# Mutating a minibinder against an AbiEii toxin

The target was the nucleotidyltransferase AbiEii toxin of a type IV toxin-antitoxin system from Rhodovulum imhoffii, possibly a single domain of it.

Target sequence: MGGYGTWNFRELLKDHDYHRGIPPRFLTEASFLVSETELGIAHFQDKKVQMKYRDFVDRLKAFVDYFGMHSSPERFGSVTLQSVIPASQFDEMNIAQHHQSEINEVNRLATEAWKALVPLISEIKDRIPEVFDEPIKGGWIRSPEE

Starting 75-residue binder: SESRIVRVWAVDPSGRVPATAEMPLRSARVLARLLASPPERPVDVVSRSRDGELPRRYRVLGADDGIVVVVPEDD

Predicted complex (target, then binder):
Amino acid sequence: MGGYGTWNFRELLKDHDYHRGIPPRFLTEASFLVSETELGIAHFQDKKVQMKYRDFVDRLKAFVDYFGMHSSPERFGSVTLQSVIPASQFDEMNIAQHHQSEINEVNRLATEAWKALVPLISEIKDRIPEVFDEPIKGGWIRSPEE
Amino acid sequence: SESRIVRVWAVDPSGRVPATAEMPLRSARVLARLLASPPERPVDVVSRSRDGELPRRYRVLGADDGIVVVVPEDD
């Protein structure tokens, strides 16, 4: 697994195997986004984008609810990870069946959230109006030296 | 501060947008990390002057090939 500061939030939904834990802050922050969206505080103004955003958040909610219920913060060496398998029971080669079942469900729910994120990103990219004085080039808009 | 409601724009690298959202800044940071990647250094952009409005500064919360997520930086 990568170092704590190298975790990519999209990768945690797209490709992570929840046999291994994740930074606890992702669960906390994702849960907060879900809550604020359910309360109507966080929303997109465009109806098509909002529909896809809400579908994504509904899938993210299923992931955070299940993973939250079936995991705990656990110490693995020098790092704390939110993990389905308690650190005292962790064995790379021998996974208890109930943990494997939970890991499979977390993996599935993460993948479902990722699948819903893709059309949201696509809808955002399909928009055409101008917001800034000049095009954003290479992902960055202005150098401080300009 | 992190609970402050902000307007969020997600833009493509050519500056075509908007997918405009409103949310607390802390949620905007989470969303930016889901839609894109945070910049290695703080990056600001200036909006185009349109419809008689003054240009505004924005902080980039995330950028990737194909999408940039920004929030207003106060005047």
């Amino acid at each position: 697994m990568g170092g704590y500061g190298t975790w990519n939030f999209r990768e945690l939904l797209k490709d992570h195997d929840y046999h291994r834990g994740i930074p606890p802050r992702f669960l906390t922050e994702a849960s907060f986004l879900v809550s604020e969206t359910e309360l109507g505080i966080a929303h997109f103004q465009d109806k098509k984008v909002q529909m896809k955003y809400r579908d994504f958040v509904d899938r993210l909610k299923a992931f955070v609810d299940y993973f939250g219920m079936h995991s705990s913060p656990e110490r693995f060496g020098s790092v704390t990870l939110q993990s389905v398998i308690p650190a005292s029971q962790f064995d790379e080669m021998n996974i208890a069946q109930h943990h494997q079942s939970e890991i499979n469900e977390v993996n599935r729910l993460a993948t479902e959230a990722w699948k819903a994120l893709v059309p949201l990103i696509s809808e955002i990219k399909d928009r055409i109006p101008e917001v800034f004085d000049e095009p954003i080039k290479g992902g960055w808009i202005r150098s401080p030296e300009e | 501060s992190e609970s402050r409601i902000v307007r969020v724009w997600a833009v493509d690298p050519s500056g075509r947008v908007p997918a405009t959202a409103e949310m607390p800044l802390r949620s905007a940071r989470v969303l930016a990390r889901l839609l894109a990647s945070p910049p290695e250094r703080p990056v600001d952009v200036v909006s185009r002057s349109r419809d008689g409005e003054l240009p505004r500064r924005y902080r980039v919360l995330g950028a990737d090939d194909g999408i940039v997520v920004v929030v207003p930086e106060d005047d």

The binder's second strand paired with the target backbone at His43 and Gln45. Its first helix lay against a hydrophobic surface including target Phe9, Leu33, Phe44 and Ile124, bordered by Glu29 and Glu36. Other binder segments met the target loop around Phe132.

All structures and outcomes here were computed, not measured. Each step mutated the incumbent, the best design so far, and its mutations were kept only if the variant displaced it.

## Step 1: V17T/L34P

Binder Val17 touched target Val131, and Leu34, in the first helix, rested on target Phe9 and Phe56. Predicted binding after V17T/L34P deteriorated sharply, and no reliable complex emerged. Proline lacks the amide hydrogen a helix needs, so it probably disturbed the fold while removing a hydrophobic contact.

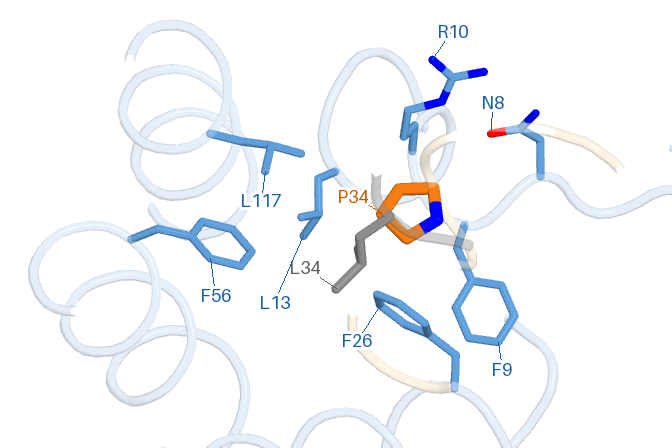
L34P overlaid on the incumbent's pose near target Phe9 and Phe56, with the old side chain gray, the new orange and target residues blue. Only one of the repeated predictions is pictured each time, with dashes for its possible hydrogen bonds; the description keeps to bonds found in a majority of the models.

## Step 2: A10G/R26L/R33K

Binder Ala10 touched target Ile124. Arg26 and Arg33 lay on target Phe32 and Phe9 and formed salt bridges with Glu36 and Glu29, respectively. Modelling A10G/R26L/R33K suggested far poorer binding, with no dependable placement. Leucine cannot form a salt bridge and glycine tends to weaken strands; either may have contributed.

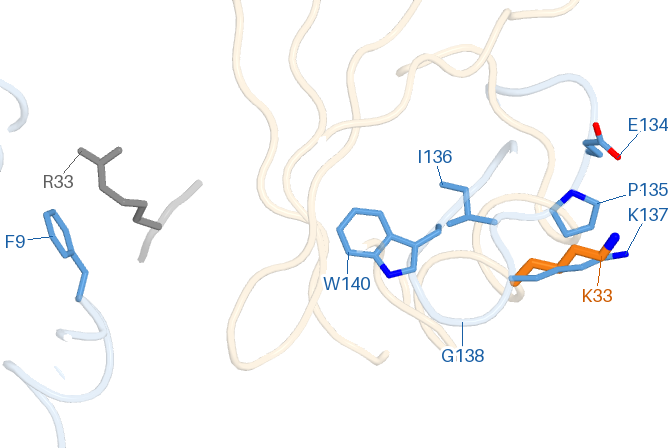
R33K overlaid on the incumbent's pose, with target Phe9 and Trp140.

## Step 3: T20P/L31F

Binder Thr20 shared a backbone hydrogen bond with target Gln45, and Leu31 contacted target Phe44. In the model, T20P/L31F rendered the binder much less sticky, its position uncertain. Proline may have broken the strand pairing, while phenylalanine may have crowded the interface.

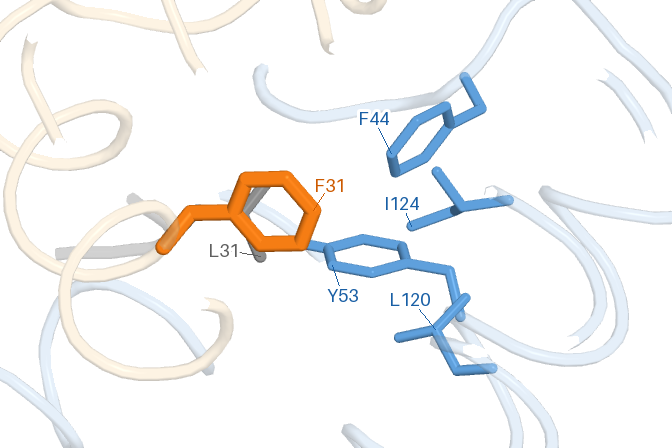
L31F with target Phe44, Tyr53, Leu120 and Ile124.

## Step 4: A21V/R48N

Binder Ala21 sat against target Phe44, while Arg48 touched target Val131 and Asp133 and bonded to the former through its backbone. A21V/R48N appeared to impair predicted binding severely, leaving no credible pose. Valine may have been too bulky beside Phe44, or asparagine too short to replace arginine's contacts.

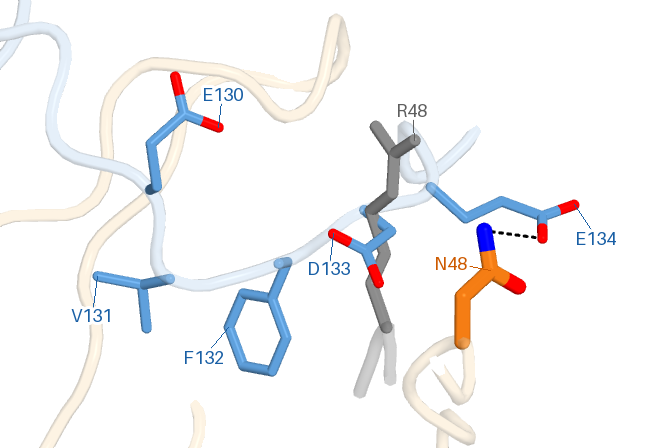
R48N with target residues Glu130 through Glu134.

## Step 5: S14L/R26W/G66W

Binder Ser14 had no lasting contact, Arg26 paired with target Glu36, and Gly66 grazed target Lys125. Computed binding after S14L/R26W/G66W fell steeply, and the complex was unresolved. The salt bridge was again ruled out, and the loop at 66 may have needed glycine's flexibility.

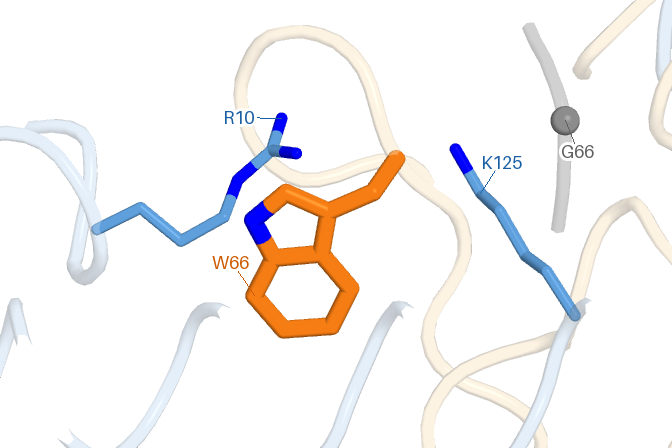
G66W overlaid on the incumbent's pose near target Arg10 and Lys125.

## Step 6: V17A/A21L

Binder Val17 and Ala21 contacted target Val131 and Phe44, respectively. Evaluation of V17A/A21L predicted much weaker binding, without a trustworthy pose. Together with step 4, this suggested little room at position 21, although neither enlargement was tested alone.

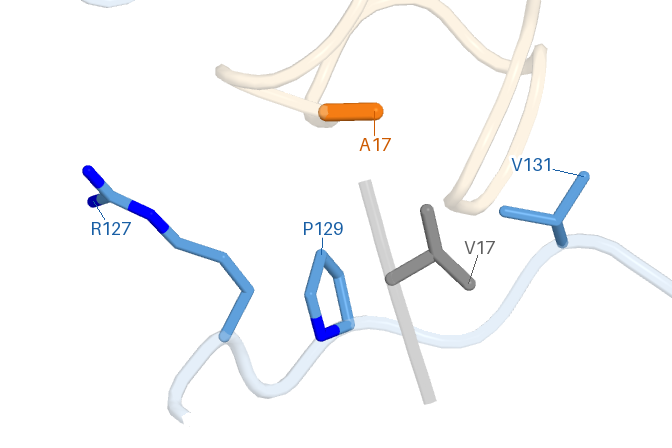
V17A overlaid on the incumbent's pose near target Arg127, Pro129 and Val131.

## Step 7: T20D/R26N

Binder Thr20 lay along target Gln45, and Arg26 reached target Phe32 and Glu36. As modelled, T20D/R26N made the binder far less sticky, with no settled placement. Aspartate suits strands poorly, and asparagine offers neither arginine's length nor its charge, so both were plausible causes.

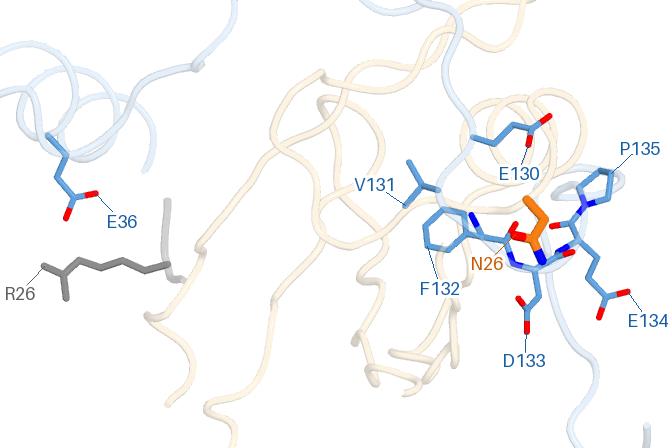
R26N overlaid on the incumbent's pose, with target Glu36 and Glu130 through Pro135.

## Step 8: S27F/V30I/P39R

Binder Ser27 hydrogen-bonded to target Glu36, Val30 touched target Glu29 and Leu33, and Pro39 had no regular partner. S27F/V30I/P39R was predicted to impair binding greatly and gave no convincing complex. Phenylalanine cannot supply serine's hydrogen bond, and two larger side chains may have pushed the helix away.

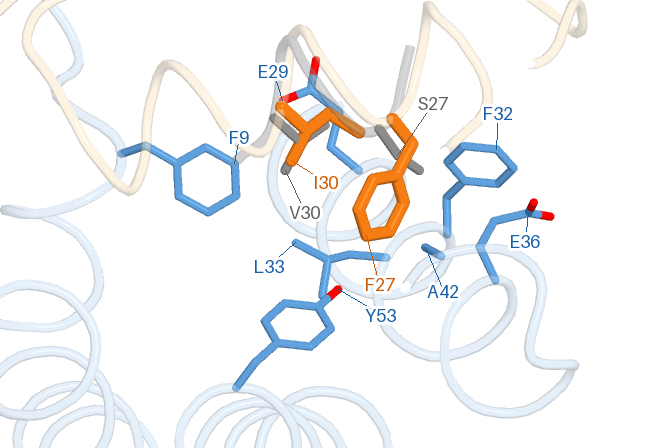
S27F and V30I with target Glu29, Phe32, Leu33 and Glu36.

## Step 9: L54P/V70L

Binder Leu54, in a loop, made no consistent contact, and Val70, in the fifth strand, only brushed target Phe132. Predicted binding after L54P/V70L improved, and this variant became the incumbent. Neither new residue touched the target steadily, so contacts did not explain the gain. A stiffer loop or better internal packing might have helped.

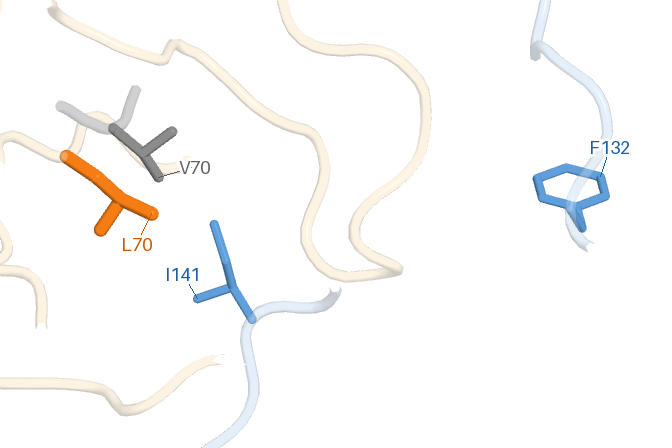
V70L with target Phe132 and Ile141.

## Step 10: S27K/R33Y

In the new incumbent, binder Ser27 still bonded to target Glu36, and Arg33 rested on target Phe9. Modelling S27K/R33Y suggested far poorer binding and yielded no reliable pose. Lysine complements glutamate in charge but, like phenylalanine earlier, may have been too large at 27. Tyrosine's share was unknown.

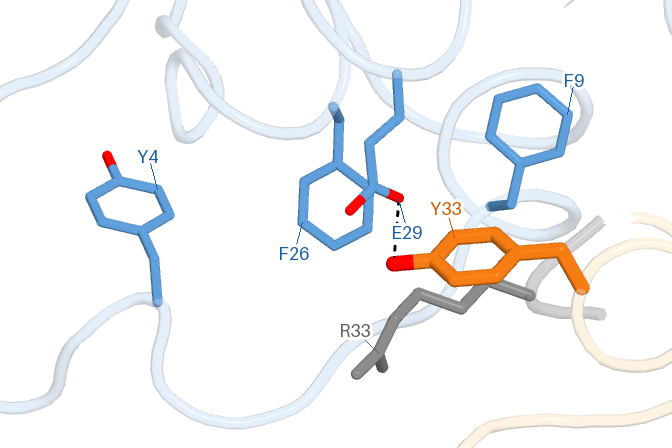
R33Y with target Tyr4, Phe9, Phe26 and Glu29.

## Step 11: E22D/R26K/L35F

Binder Glu22 paired with the backbone of target His43, Arg26 engaged target Phe32 and Glu36, and Leu35 touched target Ile124. In the model, E22D/R26K/L35F rendered the binder less sticky.

The pose shifted. Asp22 kept the pairing and bonded to target Gln45, while Phe35 reached target Phe44, Leu117, Leu120, Ile121 and Ile124. However, Lys26 kept only the Phe32 contact, and binder Ser27 also lost its bond to Glu36. The added packing apparently did not repay these losses.

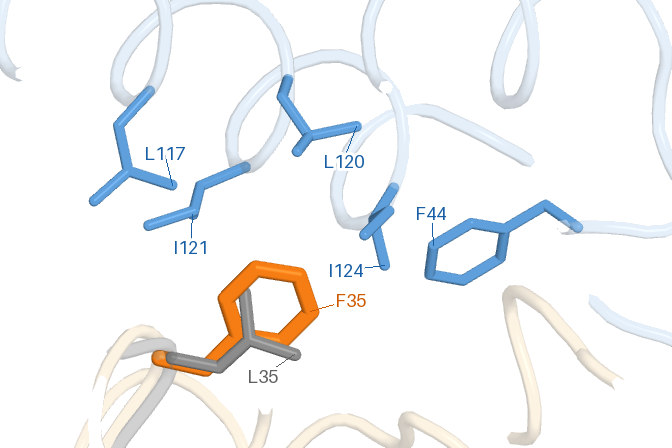
L35F with target Phe44, Leu117, Leu120, Ile121 and Ile124.

## Step 12: Y58L/L70A

Neither binder Tyr58 nor Leu70 held a steady target contact in the incumbent. Y58L/L70A appeared to impair computed binding. The replacements made no steady contacts either, and binder Thr20 stopped packing against target Gln45. The contacts explained little; smaller side chains may have loosened the binder's own fold.

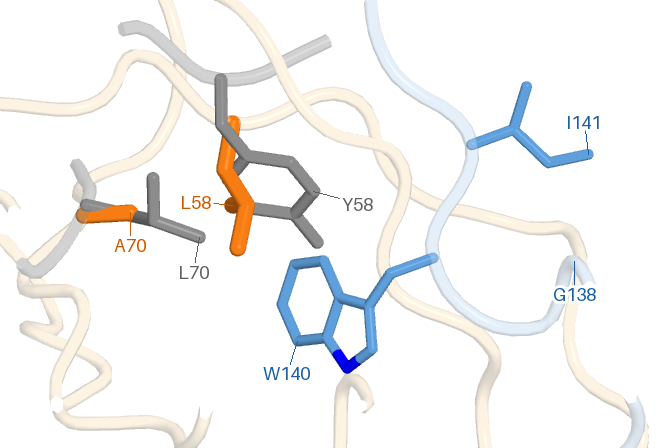
Y58L and L70A with target Gly138, Trp140 and Ile141.

## Step 13: Y58R/I67L

Binder Tyr58 had no stable partner, while Ile67 touched target Ile124 and Lys125. Predicted binding after Y58R/I67L remained comparable, and the incumbent stayed. Arg58 found no partner, and Leu67 retained only Ile124. Binder Thr20 again lost its packing on target Gln45, suggesting that this contact was dispensable.

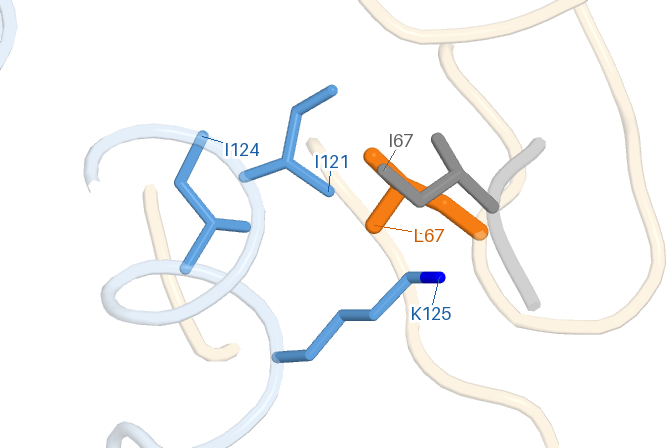
I67L with target Ile121, Ile124 and Lys125.

## Step 14: V17M/M23W/Y58D

Binder Val17 now touched target Pro129, Met23 lay on target Ala42, and Tyr58 lacked a steady contact. Evaluation of V17M/M23W/Y58D predicted much poorer binding, with the placement left uncertain. Tryptophan may have crowded the paired strands, or aspartate may have destabilized the binder's fourth strand.

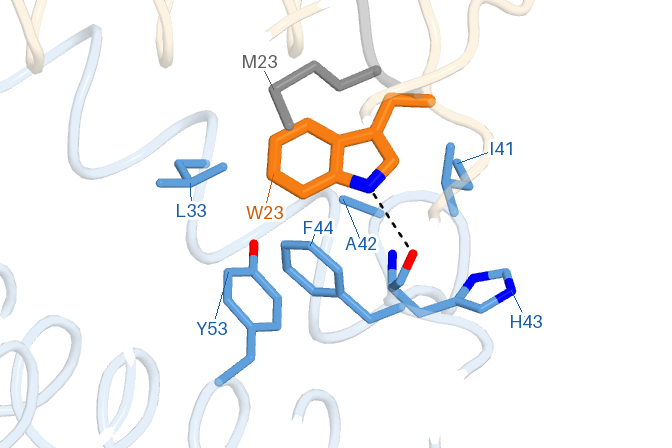
M23W with target Leu33, Ile41 through Phe44, and Tyr53.

## Step 15: A10P/A19D/R26E

Binder Ala10 grazed target Ile124, Ala19 nestled against target Phe44 and Ile124, and Arg26 paired with target Glu36. As modelled, A10P/A19D/R26E made the binder far less sticky, without a credible pose. Each mutation carried a likely cost: proline in a strand, a charge against hydrophobic residues, and an acid facing an acid.

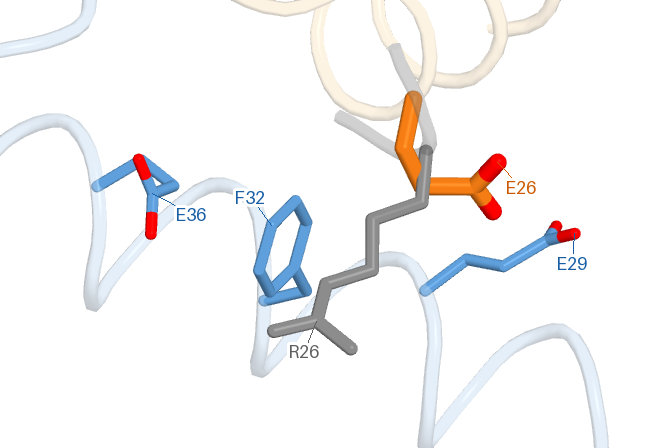
R26E with target Glu29, Phe32 and Glu36.

## Step 16: T20Y/R29W/S37D

Binder Thr20 paired with target Gln45, Arg29 had no lasting contact, and Ser37 skimmed target Asn8 and Arg10. T20Y/R29W/S37D was predicted to impair binding.

Tyr20 preserved the Gln45 contacts, Trp29 found no partner, and Asp37 gained a hydrogen bond to Asn8 and a salt bridge with Arg10. The pose shifted, bringing binder Pro18 onto target Arg127 and taking binder Val17 off target Pro129. These contacts did not readily explain the decline.

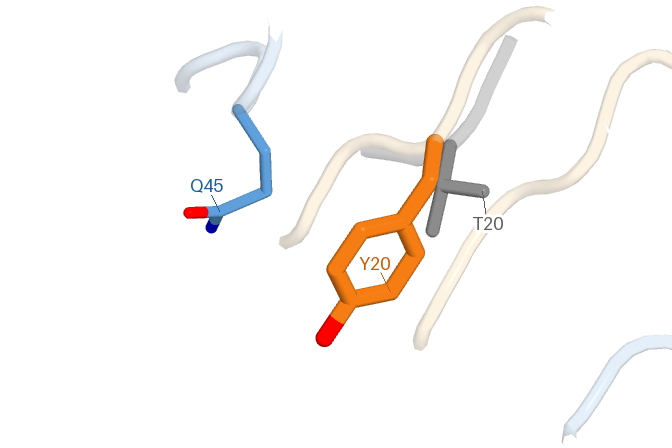
T20Y with target Gln45.

## Step 17: P24M/L31F/S47W

Binder Pro24 rested on target Glu36 and Ile41, Leu31 touched target Phe44, and Ser47 had no regular partner. Computed binding after P24M/L31F/S47W deteriorated sharply, and no dependable complex emerged. As in step 3, Phe31 may have fitted poorly, although losing proline's rigidity just before the helix could also have mattered.

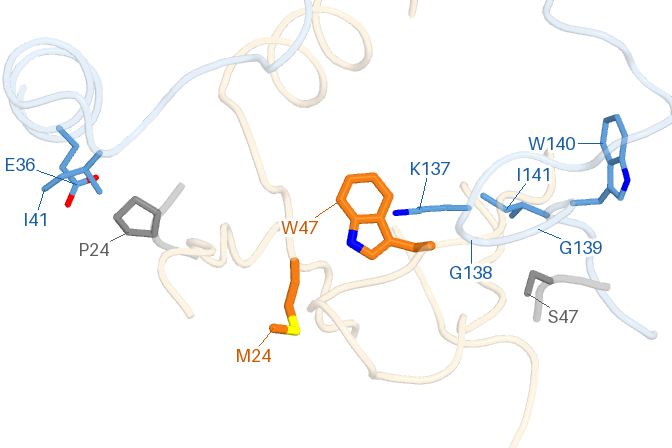
S47W and P24M overlaid on the incumbent's pose, with target Glu36, Ile41 and Lys137 through Ile141.

## Step 18: S14D/P18R/R57P

Binder Ser14, Pro18 and Arg57 all lacked steady target contacts. Modelling S14D/P18R/R57P suggested far better binding, and the variant became the incumbent.

Arg18 lay against target Ile124 and hydrogen-bonded to target Arg127 through both its backbone and its side chain, the latter reaching the target's backbone. Asp14 merely brushed target Gly139, and Pro57 made no steady contact. In the shifted pose, binder Leu31 gained target Tyr53, while binder Val17 left target Pro129 and binder Thr20 lost its packing on target Gln45. Arginine supplies hydrogen-bond donors that proline lacks, making P18R a plausible contributor, though it was not tested alone.

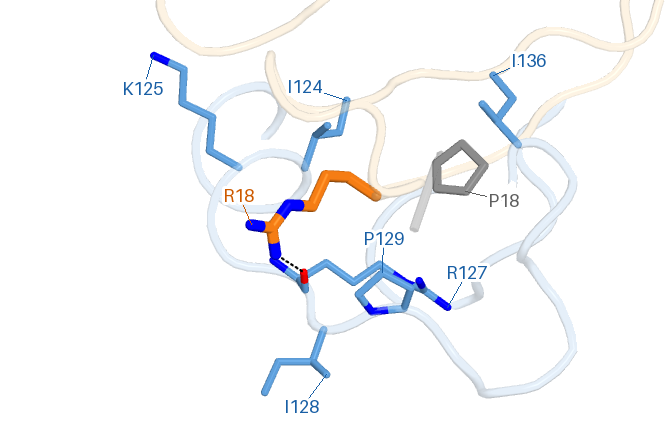
P18R with target Ile124, Lys125, Arg127, Ile128, Pro129 and Ile136.

## The resulting design

The best design carried S14D/P18R/L54P/R57P/V70L. It was predicted to bind far better than the starting design, with a confidently modelled interface.

Final sequence: SESRIVRVWAVDPDGRVRATAEMPLRSARVLARLLASPPERPVDVVSRSRDGEPPRPYRVLGADDGIVVLVPEDD

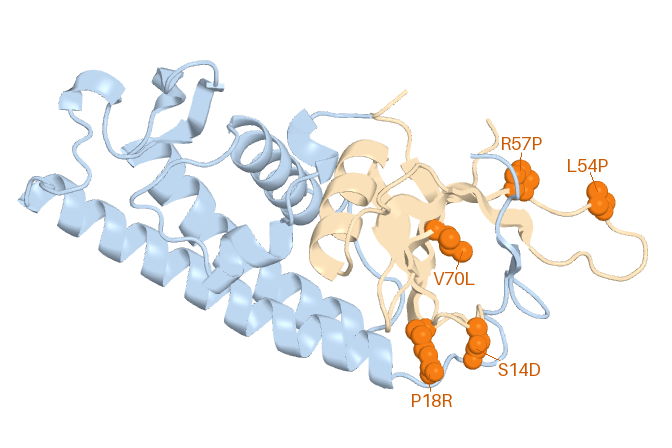
The final complex, with the target pale blue, the binder pale orange and the side chains differing from the start as orange spheres.

## What the target wants from a binder

Because mutations always came in groups, the preferences at single positions were inferences. The predictions favored a binder strand whose backbone at 20 and 22 paired with target Gln45 and His43, with small alanines at 19 and 21 against target Phe44. Just before them, Arg18 offered hydrogen bonds to target Arg127.

On the binder's helix, they favored aliphatic side chains: Val30 against target Leu33, Leu31 against Phe44 and Tyr53, Leu34 against Phe9, Phe56 and Leu117, and Leu35 against Leu120 and Ile124. Target Glu36 was best served by binder Pro24, Arg26 and a small hydrogen-bonding Ser27. At the margin, binder Arg33 met target Tyr4 and Phe9, while binder Ser37 and Asp64 engaged target Arg10.

The predictions disfavored variants that replaced binder Arg26, even with lysine, enlarged positions 21, 23, 27 or 31, put a charge at 19, or placed proline at 10, 20 or 34. Prolines away from the interface, at 54 and 57, accompanied the predicted gains, whereas extra contacts alone did not ensure one.